# Substitutions at a nanobody's interface with EACC1

The target was the effector-associated constant component EACC1 from Nocardia.

Target sequence: MELEIRVASDRSDDDLVALSQWLRRERGLSSAVNLVRAKQSDDALGGAWELLTAAVGSGGTFAVLAASLDAWLRTRRRPTTIRLTRGDNSIEIDGKNVGDLKKLFEMLGEPKVEE

Starting nanobody, numbered sequentially rather than by an antibody scheme: QVQLQESGGGLVAAGGSLRLSCAASGNISSFLITGWYRQAPGKERELVASITNTDDINYADSVKGRFTISRDNAKNTVYLAMASLKPEDTAVYYCAASNSVSAGGPYPSPSNMQYWGQGTQVTVSS

In silico complex, binder last:
């Protein structure tokens, strides 16, 4: 299953690249994370990054992603927000209030085989 | 198009009970969060109770112990059981739902809710 990850900060483009590099250091994420270019007209602002995709194939992958995102957010010295999207559902995580991040990730649905 | 419809409001004496229902036109289990809000005359809309898709429940302090939120996915409905009603519980009660939640702000804030019902009046007589 694929997650979309967006970063909102005063340096969103740079932070997204930094986050990509950070996440790829995790053994379970290194080949699953991809940067996606913003869809733009041919204006001079083309080439900006829009989001990361993260392919999460197992239940354990959400936990690794959550822990890595939590750690990365704690390294930010400026206001930084991450938005995670899975299908129609999204959660927003603020570096100041990362509180119950595991609970928020569970709402996006680590797939459980039982129905 | 998501639609939410409240029912079960009415006039009740203090100390009485009511059960509100919120029926969804879509699959209620597809929302991250569903809840009940209320707005008394001259006041701002405030949280009463909320329930997430993982069954995490939150109550306003003013109703804790008297009100119970529940969800029935088979009936596509969220309920609010209200007991020991007081005149200060008089308000229009709204059902709300969202596919987006935020950890960084007041949770669950009315501004975070994407879909709203039309409201049902609850009046508690003294």
């Amino acid at each position: 299953m694929e997650l979309e990850i967006r970063v909102a900060s005063d340096r969103s483009d740079d932070d997204l690249v930094a986050l990509s590099q950070w996440l790829r250091r995790e053994r379970g994420l290194s080949s699953a994370v991809n940067l996606v270019r913003a869809k733009q007209s041919d204006d001079a602002l083309g080439g900006a990054w829009e989001l990361l995709t993260a392919a999460v194939g197992s239940g354990g992958t959400f936990a690794v992603l959550a822990a890595s995102l939590d750690a990365w957010l704690r390294t930010r010295r400026r206001p930084t927000t991450i938005r995670l999207t899975r299908g129609d559902n999204s959660i927003e995580i603020d570096g100041k209030n990362v509180g119950d991040l595991k609970k928020l990730f569970e709402m996006l649905g680590e797939p459980k085989v039982e129905e | 198009q998501v639609q939410l419809q409240e029912s079960g409001g009415g006039l009740v004496a203090a100390g009485g009970s009511l059960r509100l229902s919120c029926a969804a036109s879509g699959n209620i289990s597809s929302f991250l969060i569903t809840g009940w809000y209320r707005q008394a005359p001259g006041k701002e809309r405030e949280l009463v109770a909320s329930i997430t898709n993982t069954d995490d429940i939150n109550y306003a302090d003013s109703v804790k112990g008297r009100f119970t939120i529940s969800r029935d996915n088979a009936k596509n409905t969220v309920y609010l059981a209200m007991a020991s009603l007081k005149p200060e519980d008089t308000a229009v009660y709204y059902c709300a739902a969202s596919n987006s939640v935020s950890a960084g702000g007041p949770y669950p804030s009315p501004s975070n809710m994407q879909y709203w019902g039309q409201g049902t009046q609850v009046t508690v007589s003294s």

All structures and outcomes here were computed from a structural model, so they are plausible predictions that no measurement has checked.

## CDR3 and the target's strand

The first step, S30R+T52N+V101I, ranked level with the starting design, which remained the running best. In CDR3, I101 did just what valine had done, pairing its backbone with target S90 and E92 and resting against target I91 and M107. In CDR2, N52 kept threonine's contact with target M107. In CDR1, R30 only grazed target D88 and N89, little more than serine had managed.

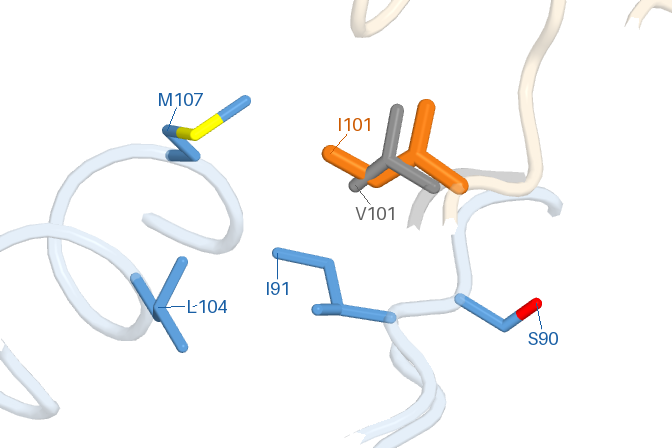
Binder V101I beside target S90, I91, L104 and M107, with the old side chain gray, the new one orange and target residues blue. Each close-up shows one of several predicted models, with close polar atoms joined by dashes; a bond that most other predictions lack is treated as absent in the text.

With T54I+S100H+P110V, predicted affinity was higher, and this became the running best. In CDR2, T54 had met only E106 on the target's helix, whereas I54 spanned K103, E106 and M107, plausibly covering more of their nonpolar carbons. In CDR3, H100 preserved the hydrogen bond to target S90, and position 110 had no lasting contact either way. Binder L32 also reached target I91. The added packing may explain the gain, though no substitution was isolated.

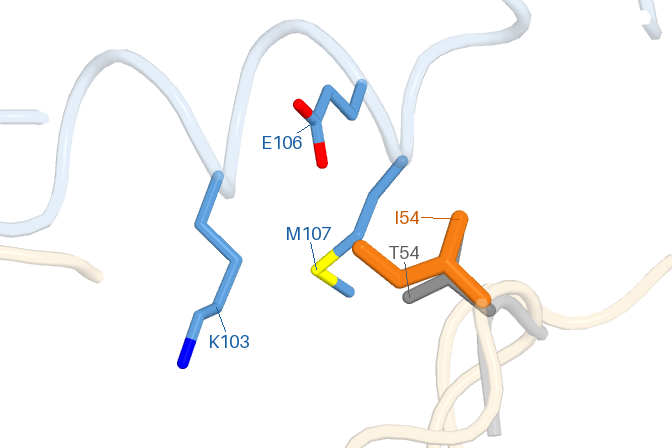
Binder T54I with target K103, E106 and M107.

D56E+V101E was strongly disfavored by the calculation and was dropped. The model could not place this variant reliably, so there were no new contacts to read. Binder D56 had formed a salt bridge with target K103, while V101 had lain against hydrophobic target side chains. The cost of burying a carboxylate at 101 seemed the likelier problem.

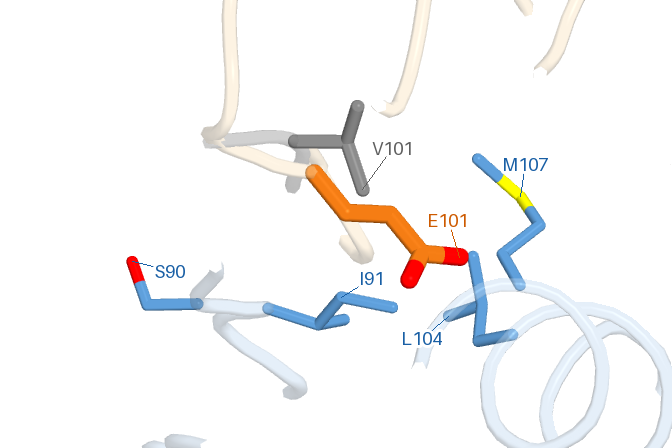
Binder V101E laid onto the earlier design's pose, with target S90, I91, L104 and M107.

## Around target D88 and N89

N99R+P108N, both in CDR3, scored above the running best and replaced it. R99 retained the backbone pairing with target S90 and traded a hydrogen bond to target N89 for packing against D88 and N89. A positive charge near that aspartate may have helped, although no salt bridge appeared. Binder position 108 stayed unengaged. Elsewhere, binder S30, I54 and H100 gained contacts with target N89, E110 and I91, respectively, while binder L32 and A103 let go of target I91 and L104.

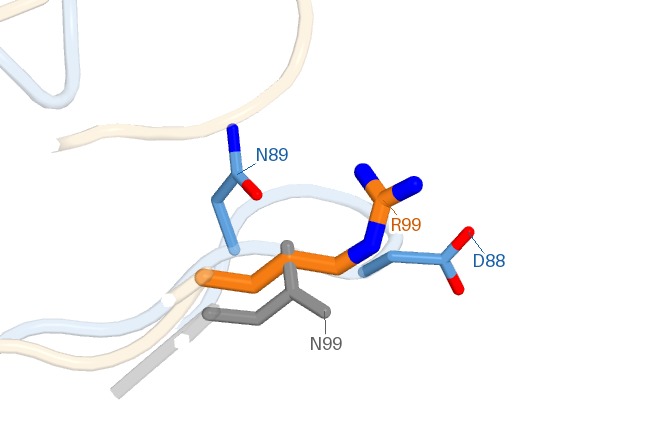
Binder N99R next to target D88 and N89.

Predicted binding was weaker for S29G+D56E+R99Y, which was not kept. Y99 reproduced arginine's contacts, E56 maintained the salt bridge to target K103, and CDR1 position 29 had no stable partner before or after. The contacts did not explain the decline; lost positive charge or a more flexible CDR1 might have contributed.

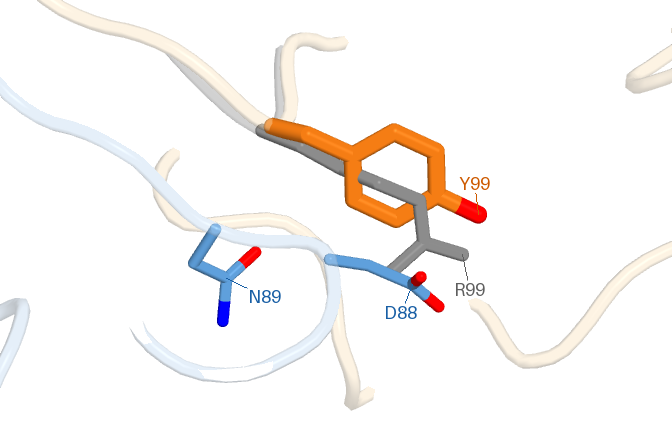
Binder R99Y next to target D88 and N89.

The CDR3 combination R99Y+S102I+Y107S also ranked worse than the running best. Y99 again held arginine's contacts, and I102, like serine, only brushed target E92. Shortening binder Y107 removed its packing against target K103, where a ring can cover the lysine's carbon chain. Other contacts shifted too, with binder A103 replacing V101 against target L104, so the lost ring was only one possible cause.

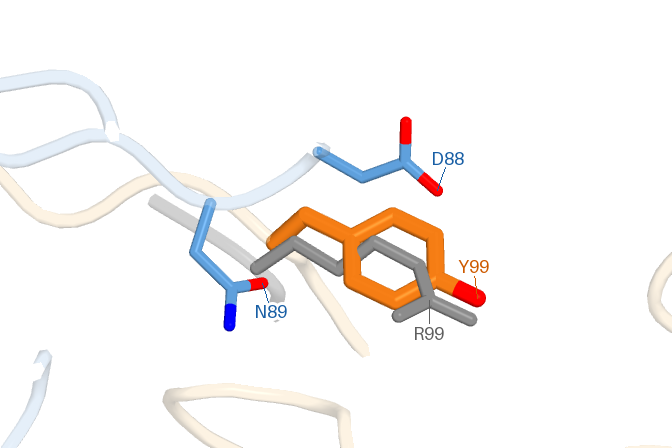
Target D88 and N89 alongside the binder's R99Y substitution.

## The strand's flanks and the neighboring helix

R99Y+A103H scored far below the running best. Binder A103 had paired its backbone with target E92, packed against target I93 and N97, and hydrogen-bonded to that asparagine. H103 lost all of this and merely skimmed target E92 and D94, while binder I54, H100 and V101 each shed a contact. Since Y99 still paired with target S90, a poor fit for the ring at 103 was the more natural reading.

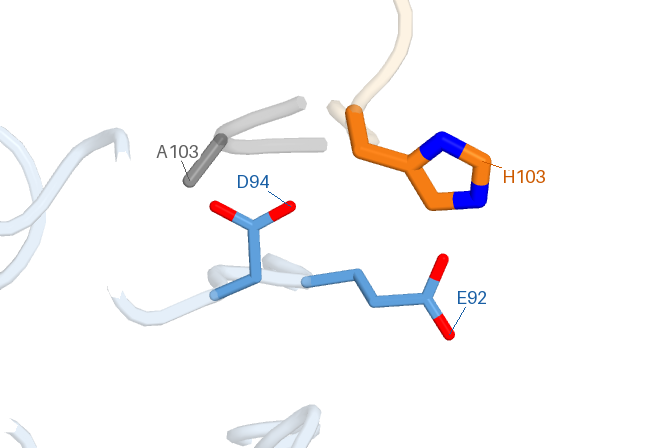
Binder A103H near target E92 and D94, with the old binder laid onto the new pose.

The calculation disfavored L32F+G104N as well. In CDR1, phenylalanine extended leucine's contacts with target N89 and M107 to include S90, I91 and L108. In CDR3, N104 lightly touched target E92 and D94 as well as N97, which glycine had grazed. Binder I54 lost target E110. The wider footprint did not account for the result, although the ring may have crowded the site, or the loop may have needed glycine's freedom.

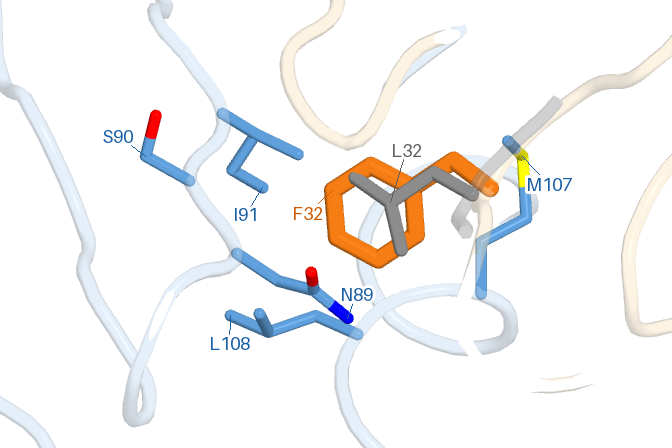
Binder L32F among target N89, S90, I91, M107 and L108.

For N27L+S30T+A103Y, predicted affinity was much lower, and the running best stood. In CDR1, L27 gave up a faint contact with target E115, and T30 kept the backbone hydrogen bond to target N89. Y103 stayed paired with target E92 and spread onto V98, G99 and L104, but binder H100 no longer packed against target I91 and E92. Accommodating tyrosine may have disturbed the rest of the paired segment.

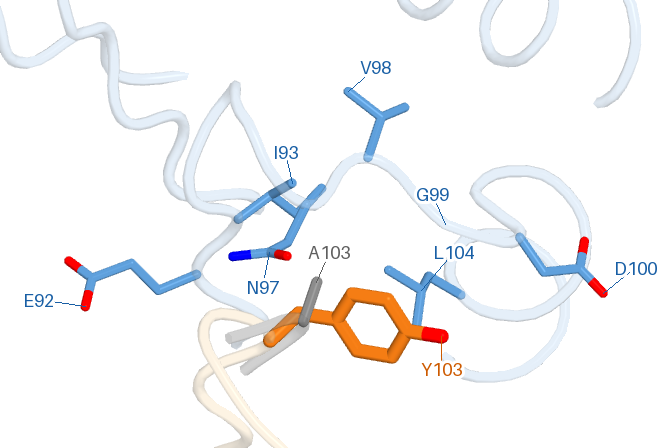
Binder A103Y with target E92, I93, N97, V98, G99, D100 and L104.

## The face near target R83

R99S+H100E left predicted affinity about unchanged and was not adopted. S99 kept the pairing with target S90 and hydrogen-bonded to the backbone of target D88. H100 had hydrogen-bonded to target R83 and S90 and lain across R83, I91 and E92; glutamate replaced that network with a salt bridge to R83. The new polar interactions may have offset the lost packing.

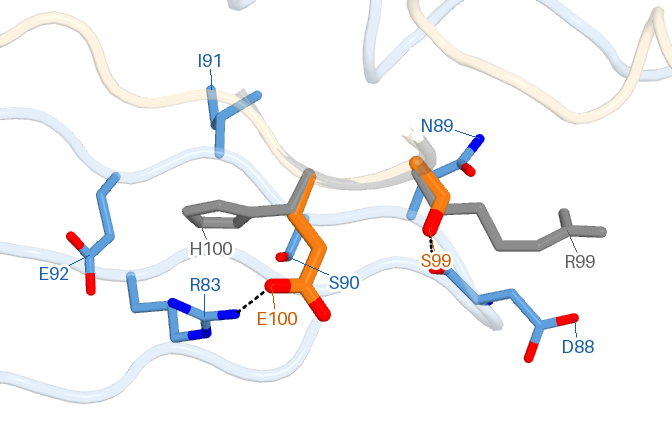
Binder R99S+H100E with target R83, D88, N89, S90, I91 and E92.

At the same positions, R99H+H100S ranked worse than the running best. H99 still engaged target D88, N89 and S90. S100, however, offered only a hydrogen bond to target S90, with neither histidine's packing nor glutamate's salt bridge. This suggested that position 100 benefited from reaching beyond that serine, although position 99 had changed too.

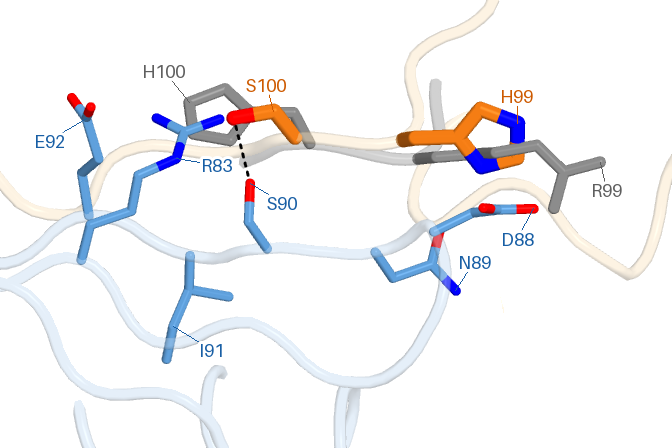
Binder R99H+H100S with target R83, D88, N89, S90, I91 and E92.

## Between the target's helix and strand

N27R+L32V+I54L gave much weaker predicted binding and was set aside. The shorter V32 kept target N89 but no longer reached M107. L54 held target E106 and M107 but not E110, and R27 lost the glancing contact with target E115. Binder D56 and V101 also stopped packing against target K103 and L104, respectively. Thinner coverage along the helix was the probable cost.

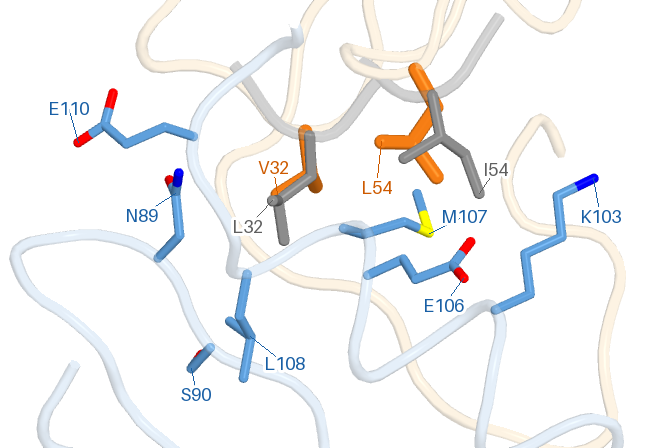
Binder L32V+I54L with target N89, S90, K103, E106, M107, L108 and E110.

S30Y+A103Y ranked far worse than the running best. Y30 preserved the backbone hydrogen bond to target N89. Y103 still paired with target E92, but left I93 and N97 for L104, a target contact that binder V101 lost. Every variant with a ring at 103 had thus fallen sharply, which pointed to limited room there, although each carried other substitutions.

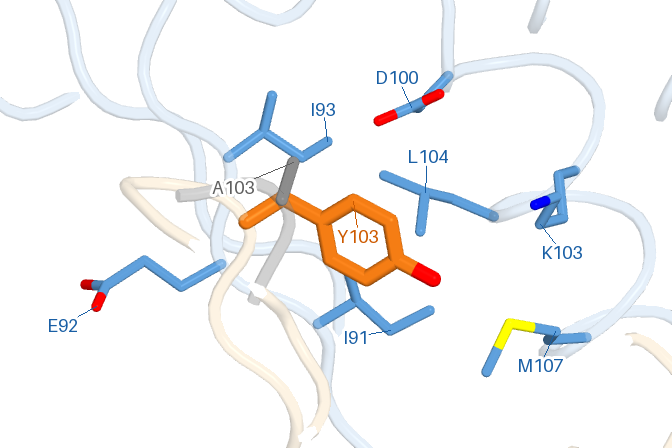
Binder A103Y with target I91, E92, I93, D100, K103, L104 and M107.

## The rim of the interface

The calculation favored T34L+D55G+G105P, and all three were carried into the running best. Neither position 34 in CDR1 nor 55 in CDR2 held a persistent target contact before or after. In CDR3, P105 brushed target D100 where glycine had brushed N97. Direct contacts did not explain the gain. Proline may have stiffened CDR3, glycine eased a CDR2 turn, or leucine improved the binder's own packing.

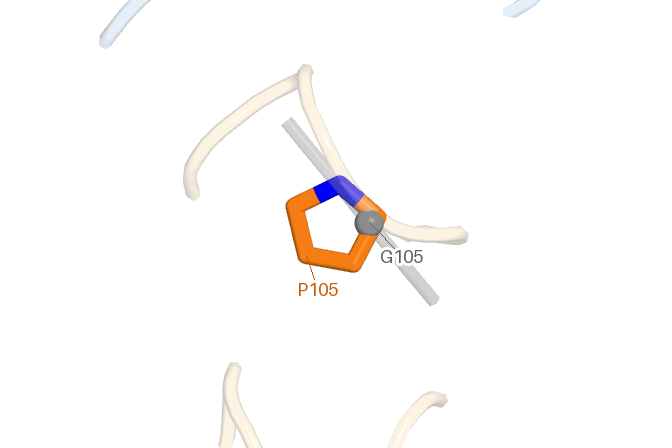
Binder G105P, with no target residue near enough to be drawn.

S102H+G104P, both in CDR3, scored below this new running best. H102 turned a marginal contact with target E92 into packing and a hydrogen bond, while P104, like glycine, just touched target N97. Nearby packing was reshuffled: binder H100 lost target I91, and V101 moved from target L104 to I91. No clear cause emerged, though both replacements of binder G104 had accompanied a decline, consistent with a backbone shape suited to glycine.

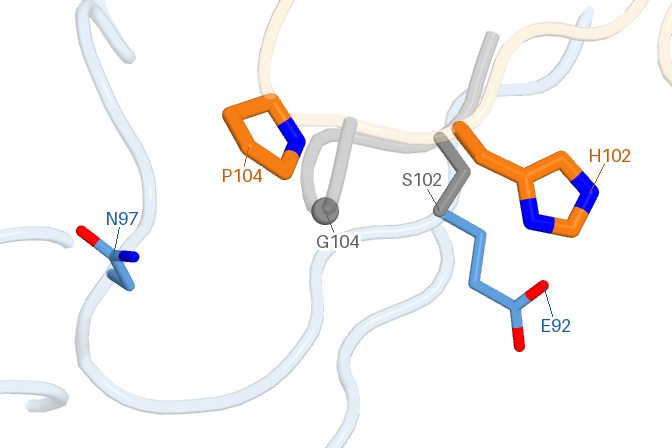
Binder S102H+G104P beside target E92 and N97.

With S30H+N53G+R99K, predicted affinity was lower, and the substitutions were discarded. H30 kept the backbone bond to target N89, and K99 added a salt bridge to target D88. In CDR2, however, N53 had both packed against target M107 and hydrogen-bonded to its backbone, whereas glycine only grazed target P111. Losing that attachment may have outweighed the new charge pair.

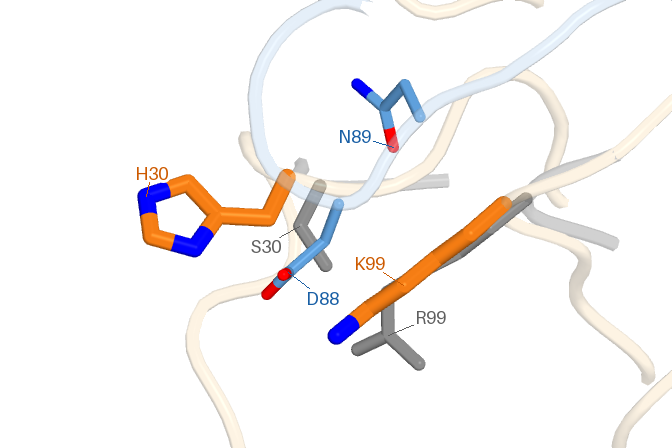
Binder S30H+R99K near target D88 and N89.

## What the EACC1 surface wants

The best design overall carried T34L+T54I+D55G+N99R+S100H+G105P+P108N+P110V. It ranked far better than the start, with a confidently predicted interface.

Final sequence: QVQLQESGGGLVAAGGSLRLSCAASGNISSFLILGWYRQAPGKERELVASITNIGDINYADSVKGRFTISRDNAKNTVYLAMASLKPEDTAVYYCAASRHVSAGPPYNSVSNMQYWGQGTQVTVSS

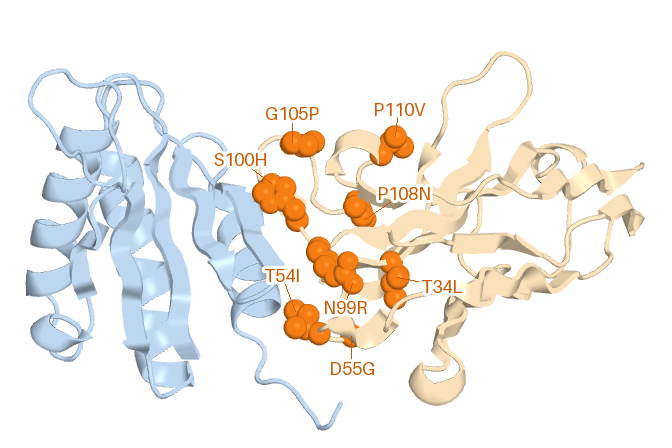
The whole final complex, with the target pale blue, the binder pale orange and side chains that differ from the start as orange spheres.

The predictions favored a CDR3 that paired with target S90 and E92 through the backbones of binder 99, 101 and 103. They preferred arginine at 99 with histidine at 100, though serine with glutamate did about as well. Position 101 suited a branched hydrophobic residue, 103 a small alanine, and the adjoining loop G104 and P105.

On the target's helix, the favored arrangement surrounded M107 with binder L32, T52, N53 and I54, combining aliphatic packing with asparagine's hydrogen bond. It met target K103 with an acid at binder 56 and a ring at 107.

Although the substitutions always came in groups, the predictions argued against charge at binder 101, rings at 103, replacing G104, and trimming the side chains at 32, 53 or 107. Extra contacts alone did not ensure stronger predicted binding.